Reshaping a minibinder for a periplasmic heavy metal sensor

The target is a periplasmic heavy metal sensor from Piscinibacter gummiphilus.

Target sequence: MALAVGLATGCSAWRHTPEQKMAHELQALQQAVPQHVTDPARAARLSEAIRGLDTDLTEFRREFTTMREDLRAANARPDVTRPELEQLIDGYDTRRKALRTRVLARHAEMIAATTADEWAALAKHERKALSAAME

Starting binder, 73 residues: MSENLFFLIKLLKKILKANILLISEYNNYGPTFTEDDKKKIKRLFNQLFPDADDDAEDLFSEVLAEIEEEVDD

Modelled complex:
């Protein structure tokens, strides 16, 4: 039952949570698939790739948030050392590179499932989701 | 402590540049590093280092400009 849900307060949530912005754009991307991609097999492949991207960007966001929290905590310590800061950044960078590879594979799957015109109609949602994952 | 912040800002350059380049690999046709990207990265800096002094902010601005030059080749 979706009665009267989005009347007063739904729009204000978009301004403050990168997670909600990311989820919104990925949902919009999924909803746009049947509007632009007519071949059922390609639409199914695209929707599956978008689900994988959702999972991967959620993990990317979690890793980024954890790194930010760890950096803030380390920077607040008067005894923190430069090697400690390096290890923290390098550890995150290693995990980020693995996630980058997965995210790019999902992008390639989405490109392969669409024509250029179809992708042009969808690409803004992907870029906005990716940008929100990095906020 | 101020020296560690400068060191940390320079370390962050690697991560920020890598994230911008990821967006670029997604966008085969458009600009790599937009004004909106810069605003979002500035907000991140303010969240991480709310007590940054003017020297730290100047260093961050230089790092941001360096990233822009390096990704626009």

Every structure here, and the effect of every swap, was computed by a prediction model rather than measured.

The first variant carried Phe7Ser, and the predicted verdict was strongly destabilizing for binding. Phe7, on the binder's first helix, had rested against the target's Arg82, Leu85 and Glu86. With serine there, the model could not place the binder reliably, perhaps because so small a side chain left that surface uncovered.

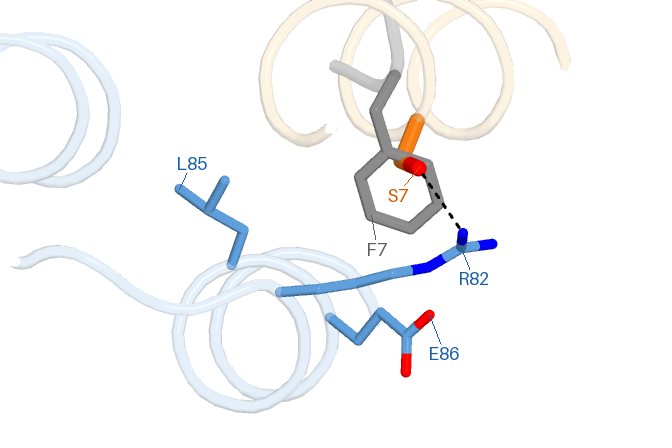
Phe7Ser beside the target's Arg82, Leu85 and Glu86, with the old side chain in gray, the new one in orange and target residues in blue. Here and below, any dashes link polar atoms that lie close in one sampled model; the text counts only contacts that most of the models share.

With Leu8Phe, recognition of the target was expected to deteriorate. The binder's Leu8 had nestled against the target's Leu71 and Ile89, and the variant had no dependable bound position. Phenylalanine is just as greasy, so its bulk or flat shape was the likelier problem.

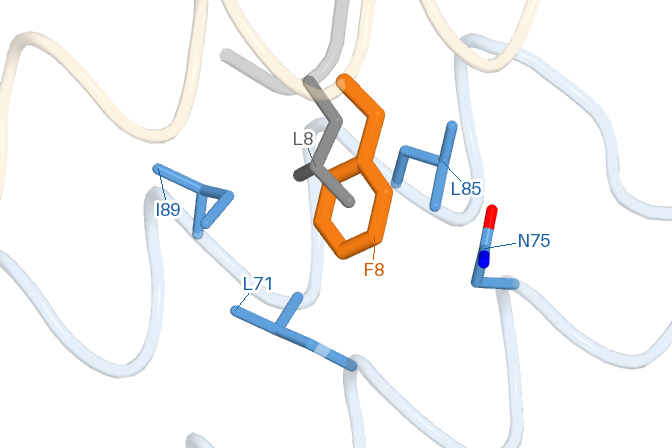
Leu8Phe with the target's Leu71, Asn75, Leu85 and Ile89.

According to the model, Phe7Glu likely diminished binding a great deal, and the docking was again uncertain. Glutamate could in principle pair with the target's Arg82, but it would also bring a negative charge near Glu86. Like serine, it lacked a broad nonpolar face for Leu85.

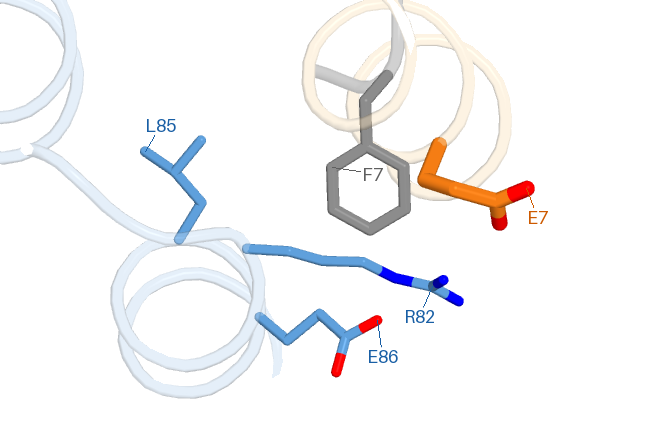
Phe7Glu with the target's Arg82, Leu85 and Glu86.

With Leu8Lys in place, the target was predicted to be engaged far worse than by the template, still the starting design. No trustworthy complex emerged. Putting a charge against the target's Leu71 and Ile89 probably cost more than changing one hydrophobic shape for another had.

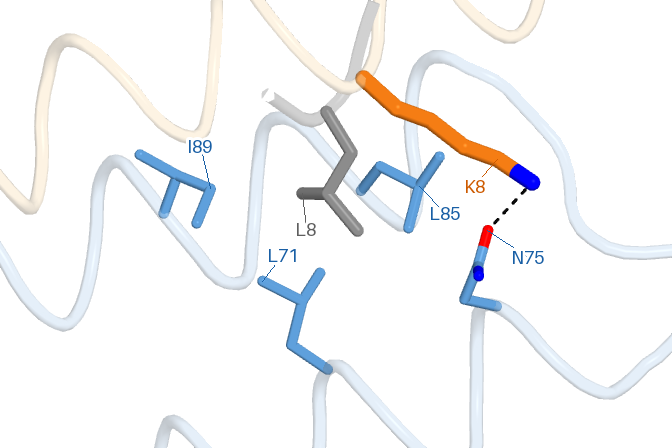
Leu8Lys with the target's Leu71, Asn75, Leu85 and Ile89.

Phe49Trp made for a likely poorer binder than the template. Phe49, in a loop after the binder's second helix, had touched the target's Asn75. The larger ring may not have fitted, though the modelled arrangement was too uncertain to tell.

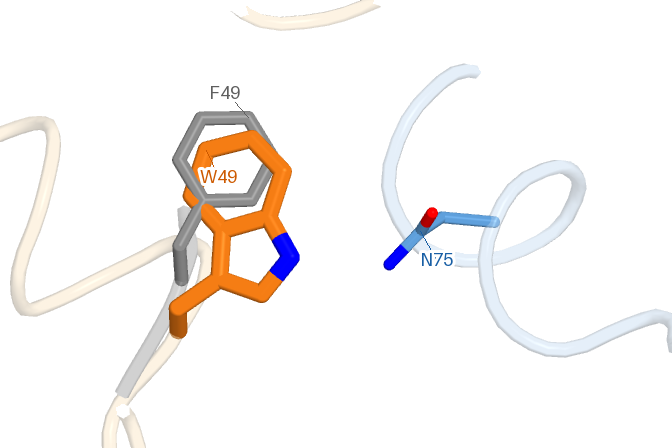
Phe49Trp near the target's Asn75.

The calculations indicated that Ile15Phe and Gln47Gly together strongly disfavored complex formation. The binder's Ile15 had lain against the target's Ile89, Tyr92 and Asp93, while Gln47 only grazed Arg68 and Arg72. A ring could crowd the first site and glycine could loosen the second helix, but the binder's placement was unresolved and neither swap could be singled out.

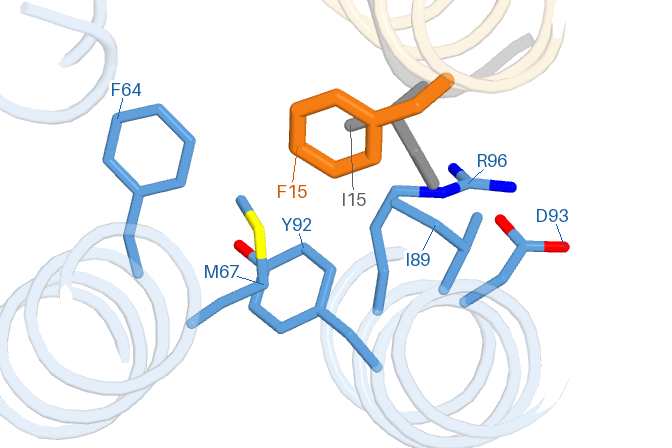
Ile15Phe with nearby target residues, including Ile89, Tyr92 and Asp93.

For Lys14His, the computed verdict was destabilizing for binding. The binder's Lys14 had formed a salt bridge with the target's Asp90. Histidine is shorter and mostly uncharged at neutral pH, so it would be a weak substitute, although the model offered no firm structure to check.

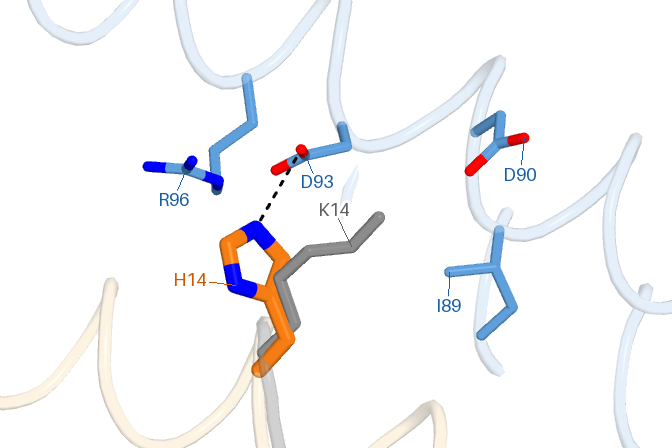
Lys14His with the target's Ile89, Asp90, Asp93 and Arg96.

Recognition was predicted to decline with Leu22Ile. The binder's Leu22 had sat among the target's Phe60, Leu104, Leu130 and Met134, and the variant could not be docked with confidence. Isoleucine is the same size but branches closer to the backbone, which suggested that this hydrophobic patch was sensitive to shape.

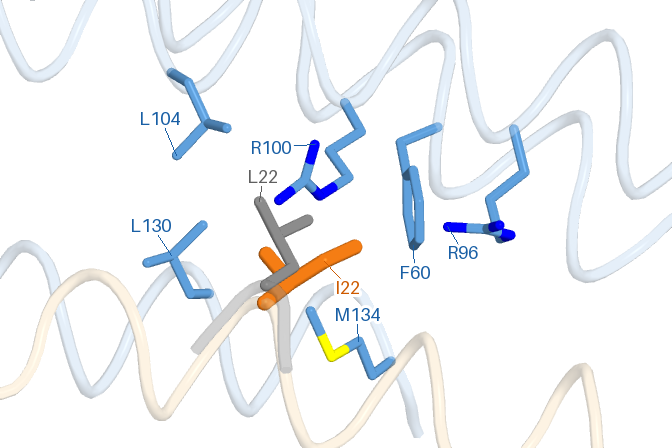
Leu22Ile with nearby target residues, including Phe60, Leu104, Leu130 and Met134.

The model suggested that Phe49Asn sharply weakened binding, and it left the bound position in doubt. A small polar residue thus fared worse than tryptophan had. Losing the ring's contact with the target's Asn75 seemed too little to explain so large a drop.

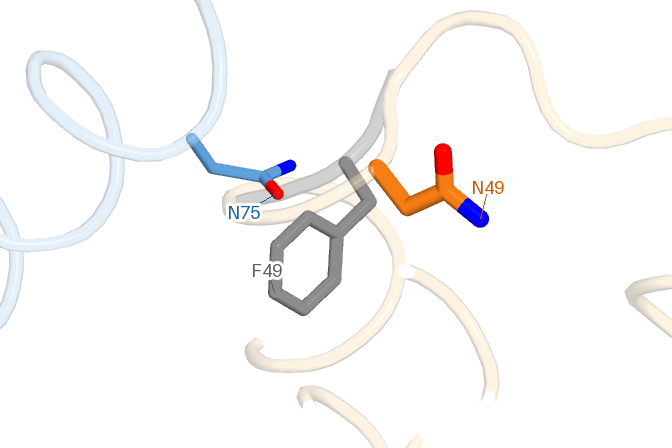
Phe49Asn near the target's Asn75.

With Leu5Phe and Tyr26Ile, the target was engaged about as well as by the template, as modelled. Leu5 had brushed the target's Asn75, and Phe5 found no lasting partner. Ile26 kept tyrosine's contacts with the target's Leu104, His107 and Leu130, but lost Glu126 and Val103, including a hydrogen bond to the Val103 backbone. Elsewhere, the binder's Asn27 reached Arg127, while a few contacts dropped away, among them its Lys40 salt bridge to Glu135. Neither swap was kept.

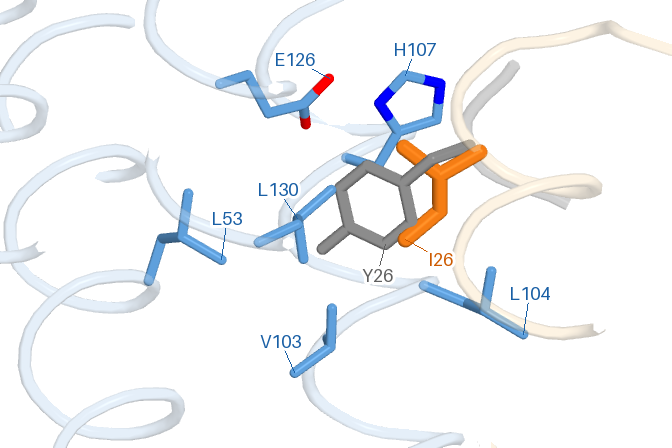
Tyr26Ile with nearby target residues, including Val103, Leu104, His107 and Leu130.

Asp37Met gave a binder likely on par with the template, and was also left behind. Asp37, on the second helix, had made a salt bridge with the target's Arg127, whereas methionine held on to nothing. That charge pair apparently added little, as often happens when water competes for both partners.

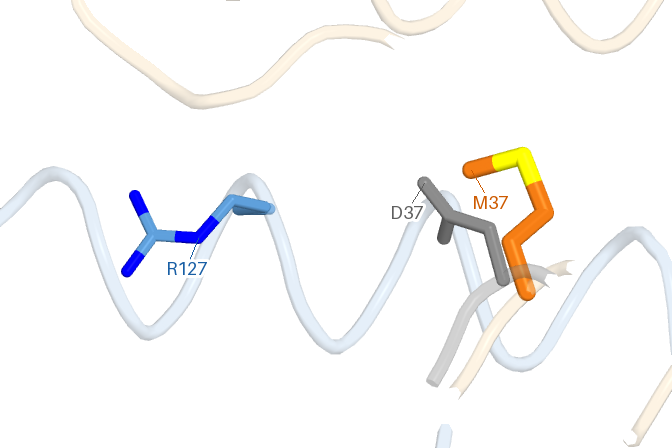
Asp37Met near the target's Arg127.

By calculation, Leu44Phe strongly favored complex formation. Leucine, on the binder's second helix, had touched the target's Phe64 and Arg68, and phenylalanine kept both while adding Met67. The ring plausibly filled space that leucine had left open. The first helix's contacts changed too: Leu16 met the target's Phe64, Ile23 met Ser131 and Asn27 met Arg127, while Asn4, Leu8 and Leu11 let go of Val80, Leu71 and Leu85, respectively. This variant became the template.

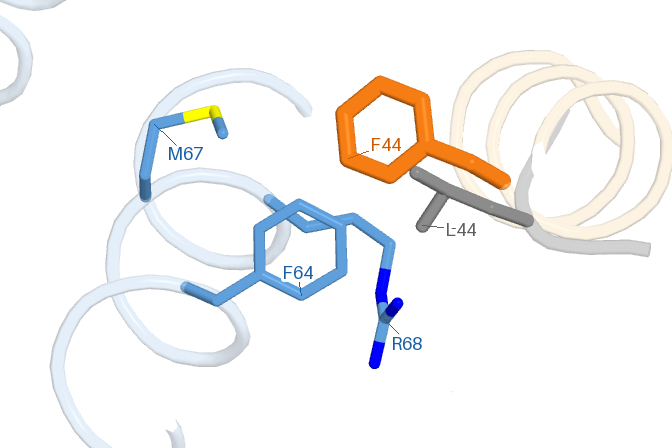
Leu44Phe with the target's Phe64, Met67 and Arg68.

Next came Leu8Trp with Gln47Trp, predicted to be heavily destabilizing for binding. In the new template, Leu8 leaned on the target's Asn75 and Leu85, and Gln47 made hydrogen bonds to Arg68 and, through its own backbone, Arg72. The variant had no convincing bound arrangement. Crowding at position 8 would fit the phenylalanine result, but either tryptophan could have been responsible.

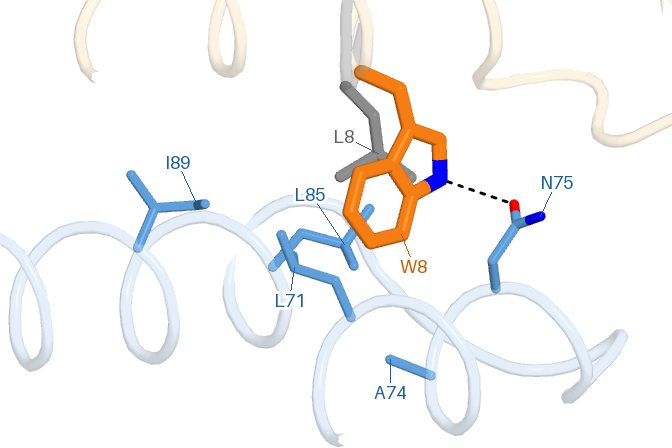
Leu8Trp with the target's Leu71, Ala74, Asn75, Leu85 and Ile89.

With Tyr26Ile and Tyr29Lys, recognition was expected to improve. Ile26 again gave up the target's Val103 and Glu126 and kept Leu104, His107 and Leu130, now with a hydrogen bond from its backbone to His107. Loop position 29 had no persistent target contact before or after. The binder's Leu12 gained Met67 and Lys40 settled against Ser131, while Leu22 lost Phe60 and Leu130, and Asn27 lost Arg127. These shifts did not clearly explain the gain, and neither swap was tested alone. Both joined the template.

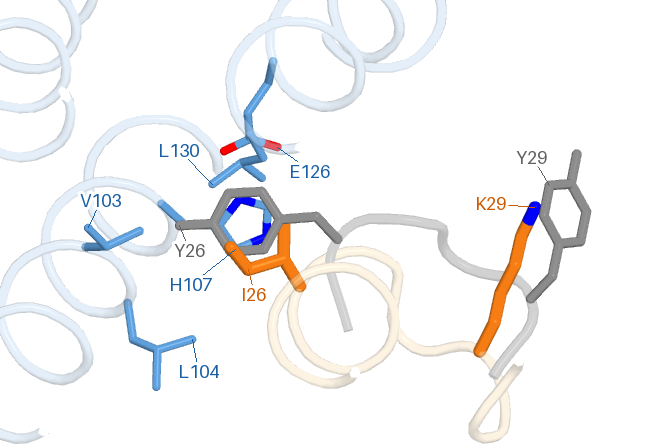
Tyr26Ile and Tyr29Lys, with the target's Val103, Leu104, His107, Glu126 and Leu130.

From what the model said, Leu16Ile likely reduced binding severely. Leu16 had reached the target's Phe64, and isoleucine did not. The binder's Asn19 also lost a hydrogen bond to Tyr92, while its Ile15 and Ile23 parted from Asp93 and Ser131. As at position 22, branching near the backbone may have spoiled the fit, here along several turns of helix.

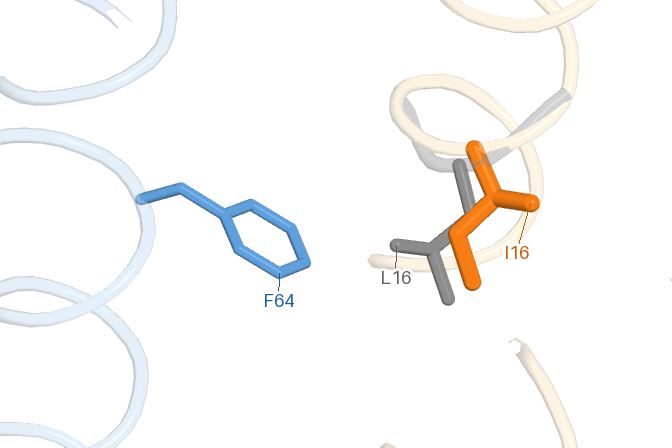
Leu16Ile near the target's Phe64.

With Phe49Asn, now made in the updated template, the target was predicted to be held far less well. Phe49 only skimmed the target's Asn75, and asparagine made no stable contact. Farther away, the binder's Leu8 regained Leu71 and Lys40 shifted its hold on Ser131, but the Asn19 bond to Tyr92 and the Ile23 contact with Ser131 vanished. Given all the results at this position, Phe49 may have mattered by supporting the binder's own fold.

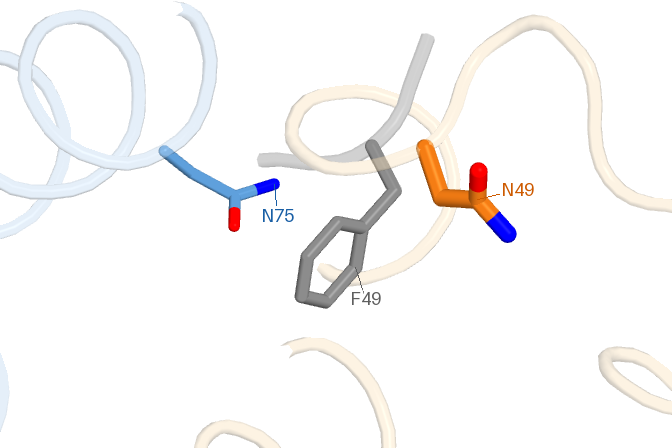
Phe49Asn in the updated template, near the target's Asn75.

Leu11Lys yielded a likely better binder than the template. Leu11 had lain against the target's Glu86 and Ile89. Lysine kept both contacts and added salt bridges to Glu86 and Asp90. Its hydrocarbon stem could apparently stand in for leucine while its charged tip met the acids, a benefit that the nonpolar neighbors of position 8 had not offered. The swap was carried forward.

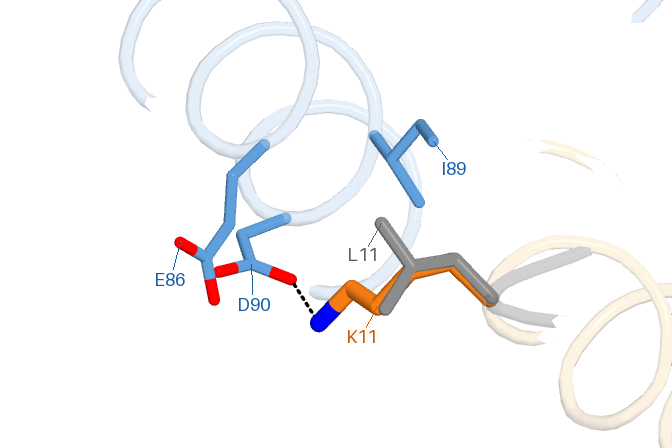
Leu11Lys with the target's Glu86, Ile89 and Asp90.

The calculations indicated that Glu25Lys disfavored complex formation. The binder's Glu25 had formed a salt bridge with the target's Arg100 and touched Leu104. Lysine still touched Leu104 but set a positive charge beside the arginine, probably turning attraction into repulsion.

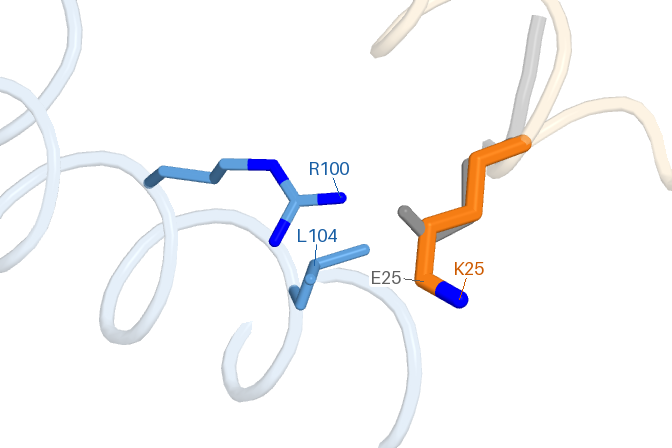
Glu25Lys with the target's Arg100 and Leu104.

The best design overall combined Leu44Phe, Tyr26Ile, Tyr29Lys and Leu11Lys. It was predicted to bind far better than the starting design, with a confidently modelled interface.

Final binder: MSENLFFLIKKLKKILKANILLISEINNKGPTFTEDDKKKIKRFFNQLFPDADDDAEDLFSEVLAEIEEEVDD

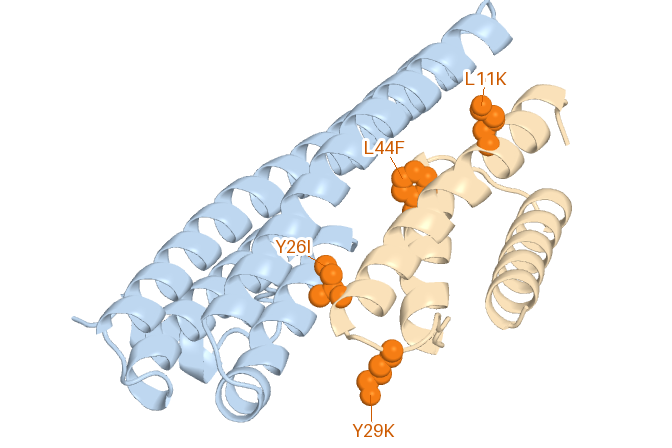
The whole final complex, with the target in pale blue, the binder in pale orange and side chains that differ from the start as orange spheres.

For this target, the predictions favor a long first helix with closely fitted hydrophobic side chains, backed by a second helix. They favor phenylalanine at binder position 7, against the target's Arg82 and Glu86, and leucine at 8, 16 and 22, facing Leu85, Phe64 and the Leu104 and Met134 patch, respectively. Extra bulk paid off at 44, where phenylalanine met the target's Phe64, Met67 and Arg68. Phenylalanine was also preferred at 49, despite its light contact. Isoleucine at 26 and lysine at 29 are supported only as a pair.

The predictions also favor matched charges: lysine at binder positions 11 and 14 near the target's Glu86 and Asp90, and glutamate at 25 opposite Arg100, while the salt bridge at 37 appeared dispensable. They argue against serine or glutamate at 7, a ring or a positive charge at 8, isoleucine at 16 or 22, lysine at 25, and asparagine or tryptophan at 49.